User: The target is a Bacteroidota protein containing a Phage-Barnase-EndoU-ColicinE5/D-RelE like nuclease 2 domain, possibly just one domain of it: MNTTKSITGKTIRLTDERWLLMVEGHPEMAGHLHDVLLTVAAPDIVLQGSADELLAATYNRADKLLVVVYKETECDGFILTAYFTKRIDKILKRKIVWQK

The starting nanobody, numbered sequentially along its chain, is: QVQLVESGGGPVEAGGSLRLSCAASGRTSRIVDMAWFRQAPGKEREFLSVLYLDVDSASIADSVKGRFTMSRDPAKITVYLQMNGLKPEDTAVYYCAAATKPPGSFGDDDDEFDDWGQGTQVTVSS

Where do they meet?

Expert: Every structure and binding outcome here is computed, not measured. The binder's CDR1 meets target helix residues Arg18, Leu21 and Glu24. CDR2 covers Lys71, Phe78 and Leu80 on the strands and also touches Arg18. CDR3 reaches from the helix toward Ser50 and Arg94.

User: The first round combines D33F and D109G. Would skipping it mean missing a better binder?

Expert: No, predicted binding declines. In CDR1, Asp33 forms a salt bridge with the target's Arg18, whereas phenylalanine only grazes Arg18 and Leu80. Binder Asp54 also loses its hydrogen bond to target Thr15. Position 109 makes no lasting contact either way, so I suspect the lost charge pair, though neither replacement is isolated.

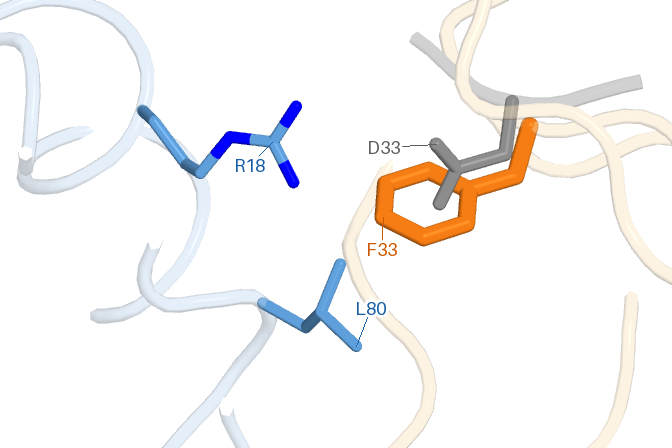
D33F near Arg18 and Leu80, with the old side chain gray, the new one orange and target residues blue. These views use one predicted model apiece and draw its polar contacts as dashes; some don't hold up in repeat predictions, and the text doesn't count them.

User: Is D109N a weaker or stronger partner?

Expert: Apparently neither, in the predictions. This CDR3 aspartate has no stable contact to lose, and asparagine merely brushes the target's Lys90.

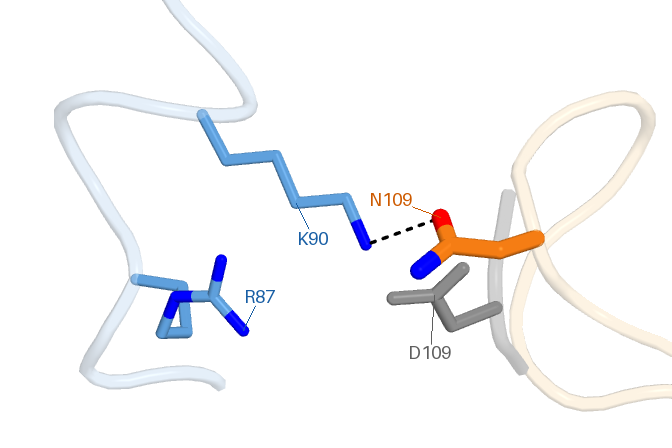
D109N with target Arg87 and Lys90.

User: Would Y52W be expected to raise or lower binding?

Expert: Neither, most likely. CDR2's Tyr52 rests on target Phe78 and Leu80. Tryptophan keeps only Leu80, and the Asp54 bond to Thr15 disappears, seemingly at little cost.

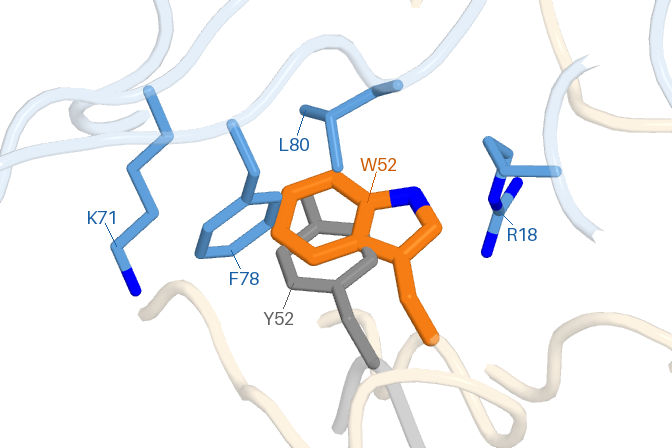
Y52W with target Arg18, Lys71, Phe78 and Leu80.

User: With S105V and F106S, does the binder hold on differently?

Expert: Not really, as modelled. These CDR3 positions lose Ser105's faint contacts and Phe106's backbone hydrogen bond to target Ser50, while Tyr52 leaves Phe78. This stretch of loop seems to contribute little.

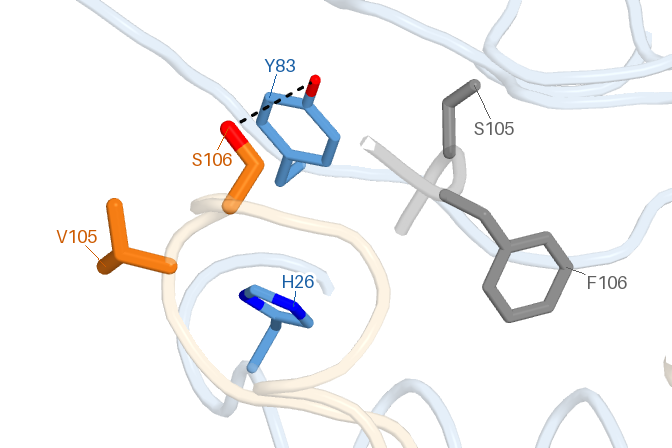
S105V and F106S near target His26 and Tyr83, with the old binder overlaid on the new pose.

User: Would dropping S105A cost us anything?

Expert: No, it is predicted to bind about the same. Serine skims target Ser50, Leu55 and Arg94, and alanine skims Tyr83 and Arg94, so the hydroxyl looks dispensable.

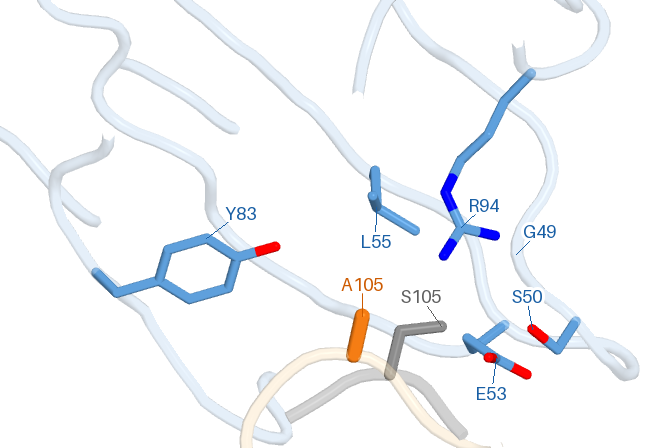
S105A with target Ser50, Tyr83, Arg94 and neighbors.

User: Is D109S weaker or stronger?

Expert: Neither, by prediction. Like aspartate, serine finds no lasting partner on the target.

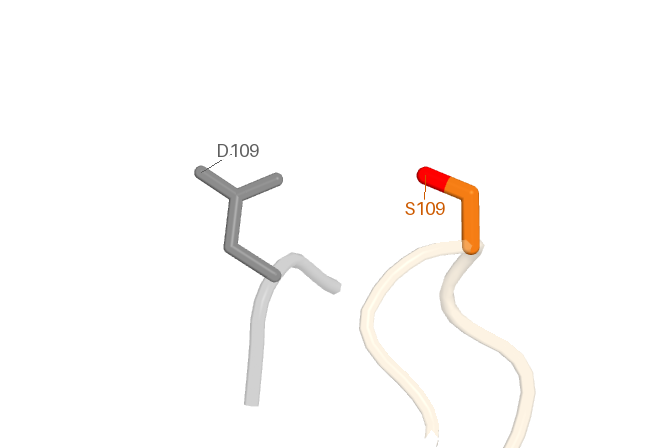
D109S, with the old binder overlaid on the new pose and no target residue close enough to draw.

User: Is S57T with D109Q predicted to raise or lower binding?

Expert: It would likely stay unchanged. CDR2's Ser57 hydrogen-bonds to target Lys71 and lies against Phe78. Threonine packs against both, perhaps offsetting the lost bond, while Gln109 stays unengaged. The starting design remains the incumbent.

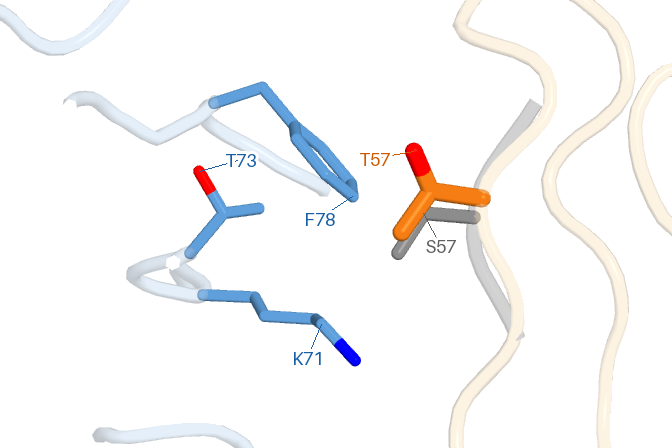
S57T with target Lys71, Thr73 and Phe78.

User: Do K101H and G104S change the hold?

Expert: Yes, the modelled hold improves, and this becomes the incumbent. In CDR3, Lys101 rests on target Gly25. Histidine keeps that contact and adds packing and a hydrogen bond with Glu24. Gly104 hardly reaches Thr81, whereas serine settles against Tyr83. Either replacement, or both, could be responsible.

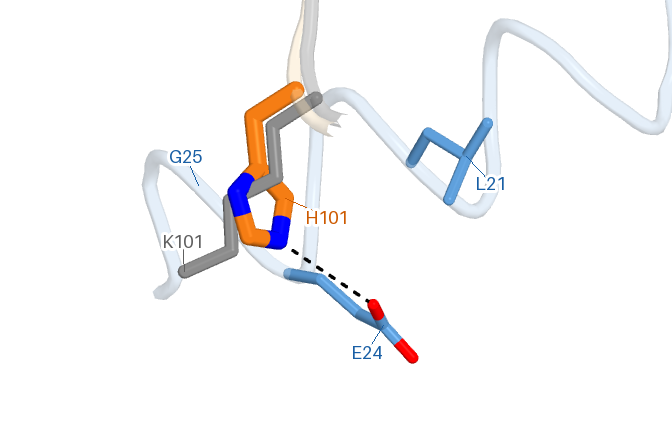
K101H with target Leu21, Glu24 and Gly25.

User: Would leaving out D33Y mean missing a better binder?

Expert: No, predicted binding falls sharply. Tyrosine hydrogen-bonds to target Arg18 and the Leu80 backbone, but the salt bridge is gone. Binder Asp54 also loses its Thr15 bond and its packing on Arg18. Despite new contacts elsewhere, a bulky neutral ring seems a poor substitute for a small acid.

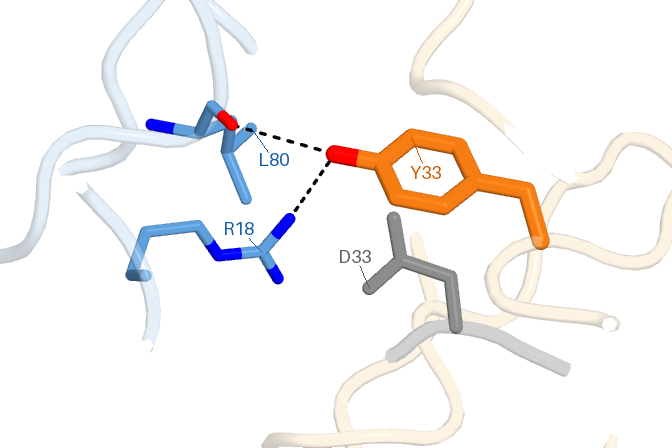
D33Y with target Arg18 and Leu80.

User: Do P103I and F106Y make a weaker or stronger partner?

Expert: Weaker, the predictions suggest. Isoleucine, like proline, only grazes target Thr81. Phe106 packs against Glu53 in the incumbent, whereas tyrosine just brushes Ser50, and His101 loses its bond to Glu24. Removing proline may loosen CDR3, but the two effects cannot be separated.

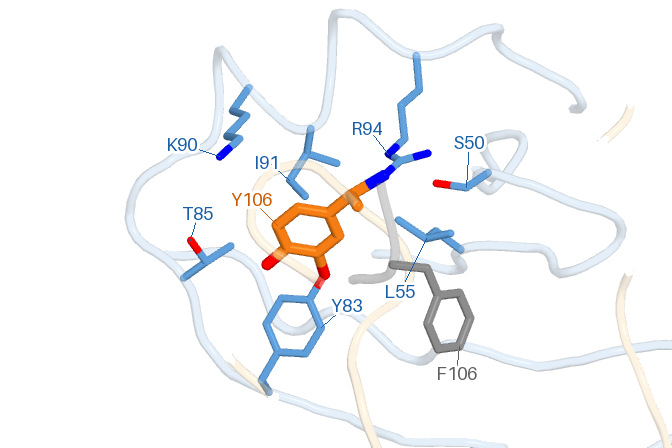
F106Y near target Ser50, Tyr83 and Arg94, with the old binder overlaid on the new pose.

User: Relative to the incumbent, would V32I be expected to raise or lower binding?

Expert: Raise it, the predictions suggest, so it is carried forward. CDR1's Val32 touches only target Leu21, while isoleucine also reaches Glu17 and Arg18. The extra carbon probably fills space along the helix, outweighing Phe106's lost packing on Glu53.

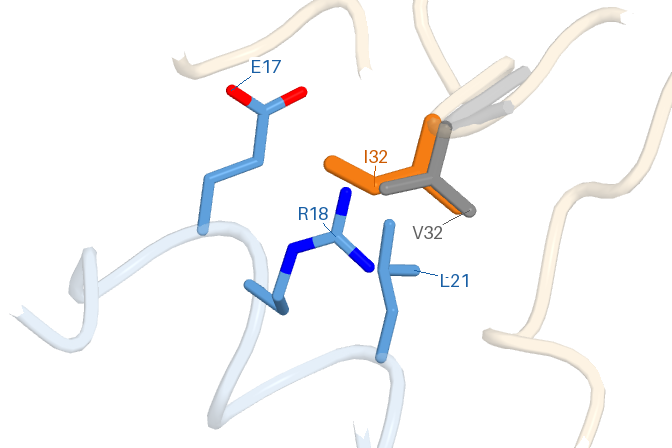
V32I with target Glu17, Arg18 and Leu21.

User: If we swap in D54Q and S57Y, does the hold change?

Expert: Yes, it is predicted to weaken greatly. CDR2's Asp54 bonds to target Thr15 and pairs with Arg18, while glutamine hardly touches the helix. Tyr57 packs on Lys71 and Phe78 and bonds to Asp52 instead of Lys71. The pose shifts, breaking the hydrogen bonds of binder Ala58 and Ser59. Lost charge and added bulk could both contribute.

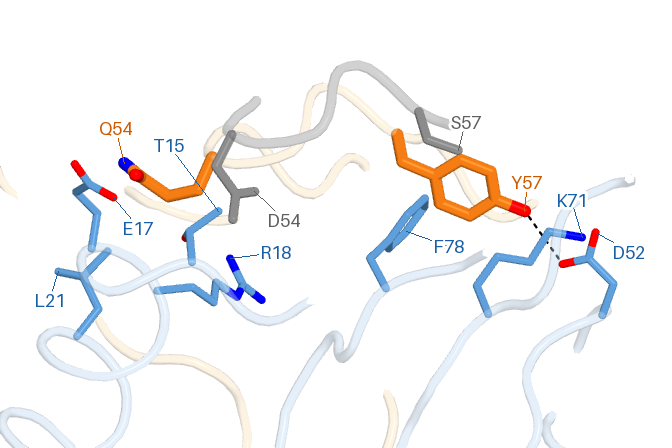
S57Y and D54Q with target Thr15, Arg18, Asp52, Lys71, Phe78 and neighbors.

User: Would dropping D54N from the panel be a loss?

Expert: No, computed binding drops steeply. Asparagine is about aspartate's size and hydrogen-bonds to target Thr15 and Arg18, but cannot form the salt bridge. That points to the negative charge as what matters here.

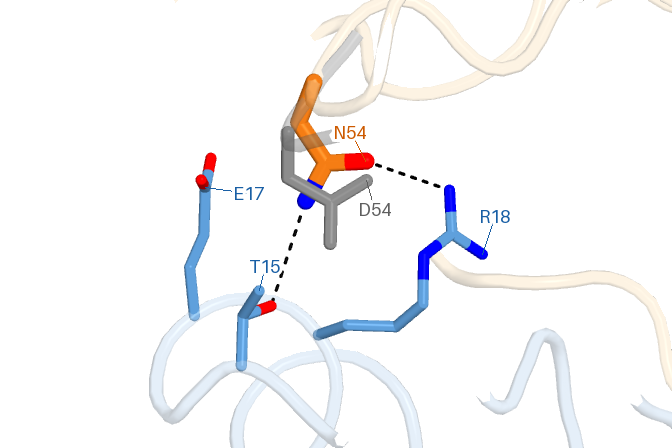
D54N with target Thr15, Glu17 and Arg18.

User: Is the R30K and S57Q variant weaker or stronger?

Expert: Apparently neither, as modelled. Lysine preserves CDR1's salt bridge with target Glu24. Gln57 gives up the Lys71 bond but stays on Phe78, and binder Val55 gains contact with Arg13.

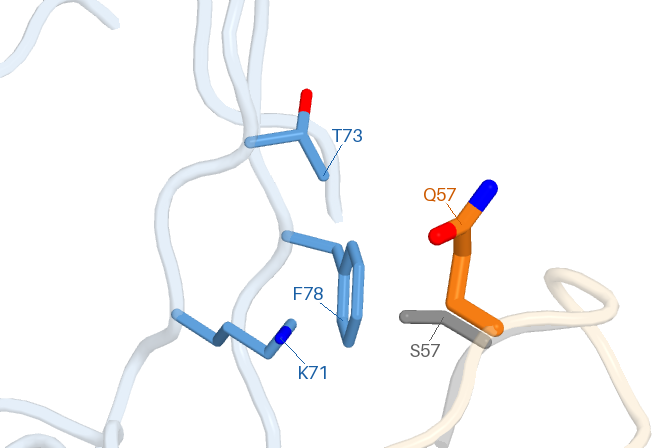
S57Q with target Lys71, Thr73 and Phe78.

User: Would I32Y be expected to raise or lower binding?

Expert: It is predicted to lower it, and by a lot. Isoleucine fits against target Glu17, Arg18 and Leu21, but tyrosine yields no reliable model of the complex. The ring may be too large, though there are no trustworthy contacts to confirm that.

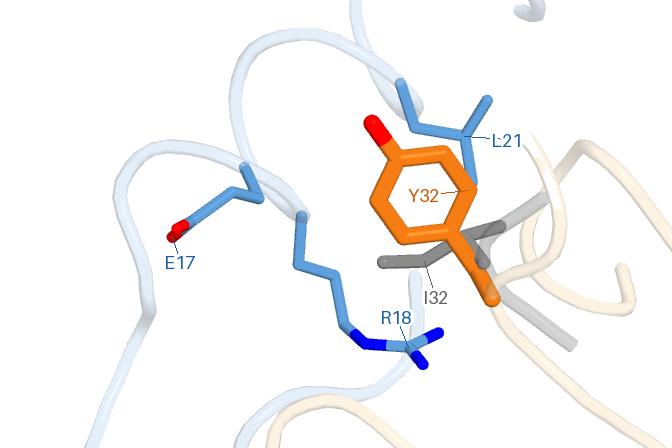
I32Y with target Glu17, Arg18 and Leu21.

User: Do D33E and S59N alter the hold?

Expert: Yes, the predicted hold weakens. Glu33 retains the salt bridge with target Arg18, but CDR2's Asn59 loses serine's hydrogen bond to Asp52. Ser57's bond to Lys71 and His101's packing on the helix also go. Either longer side chain might disturb the fit.

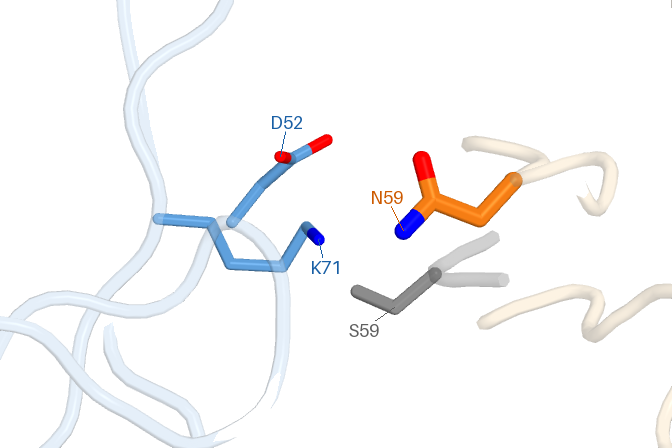
S59N with target Asp52 and Lys71.

User: Would skipping Y52W with F106P mean missing an improvement?

Expert: No, predicted binding declines. Trp52 adds target Arg18 and Lys71 to tyrosine's contacts. Pro106 packs on Glu53, which phenylalanine only grazes in this incumbent, and its backbone bonds to Ser50. These gains do not explain the decline. Y52W alone is neutral in the starting design, which casts some suspicion on proline.

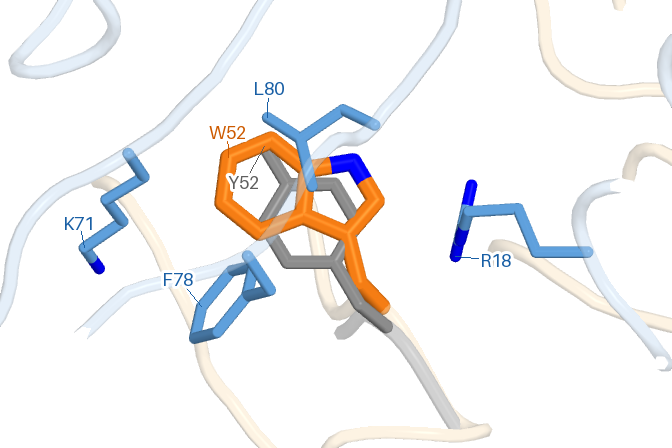
Y52W with target Arg18, Lys71, Phe78 and Leu80.

User: Is V55F a weaker or stronger partner?

Expert: Stronger in the predictions, making it the incumbent. CDR2's Val55 touches only target Phe78, whereas phenylalanine spreads across Arg13, Thr15, Arg18, Phe78 and Leu80. Covering this patch probably compensates for Asp54 losing its Thr15 bond and sitting near the like-charged Glu17. Asp54 keeps its salt bridge with Arg18.

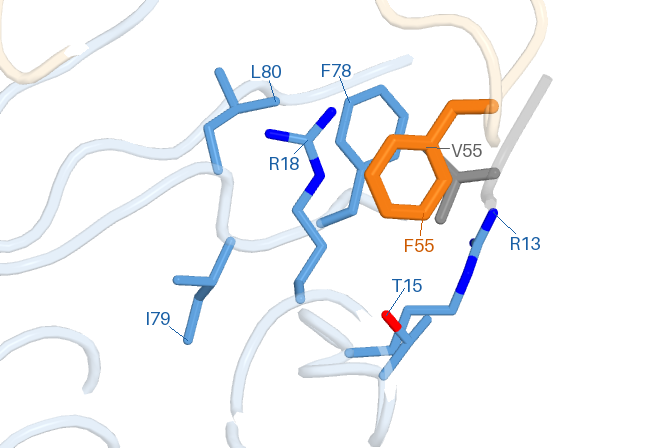
V55F with target Arg13, Thr15, Arg18, Phe78, Ile79 and Leu80.

User: Is A99L predicted to raise or lower binding?

Expert: Lower it, as modelled. Neither side chain at this CDR3 position steadily touches the target, yet the pose shifts. Binder Arg30 loses its salt bridge with Glu24, and Ile32 leaves Glu17 and Arg18. Leucine may be crowding the binder's own loops.

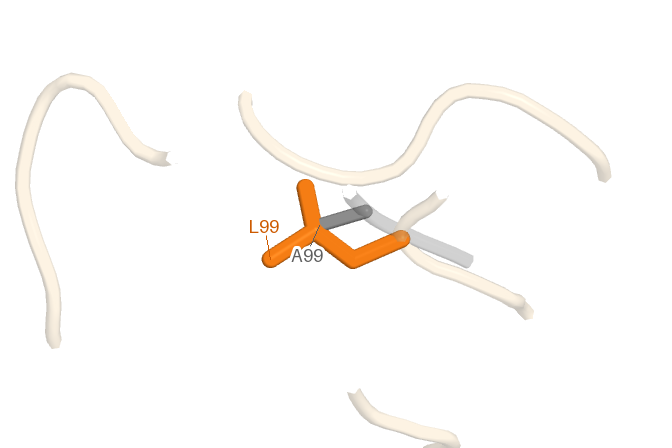
A99L, with no target residue close enough to draw.

User: Which design is best overall?

Expert: The one carrying V32I, V55F, K101H and G104S. It has a confidently modelled interface and is predicted to bind far better than the start: QVQLVESGGGPVEAGGSLRLSCAASGRTSRIIDMAWFRQAPGKEREFLSVLYLDFDSASIADSVKGRFTMSRDPAKITVYLQMNGLKPEDTAVYYCAAATHPPSSFGDDDDEFDDWGQGTQVTVSS

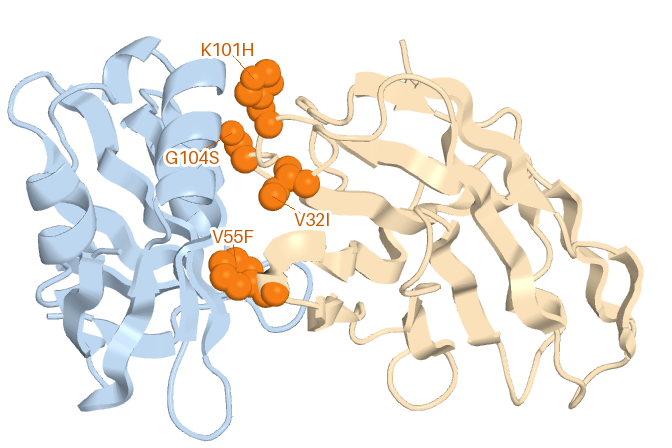
The final complex, with the target pale blue, the binder pale orange and changed side chains as orange spheres.

User: What does this target want from a binder?

Expert: The predictions favor aspartates at binder positions 33 and 54, both paired with target Arg18, flanked by hydrophobic side chains of the right size: isoleucine at 32 against the helix and phenylalanine at 55 over Phe78 and Leu80. They also favor His101 and Ser104 together, facing Glu24 and Tyr83. The best design retains a positive charge at 30 for Glu24 and serine at 59 for Asp52, while positions 105 and 109 look tolerant.

They argue against neutral replacements at 33 or 54, tyrosine at 32 and leucine at 99. Added contacts help in some rounds, but none makes up for losing a salt bridge to Arg18.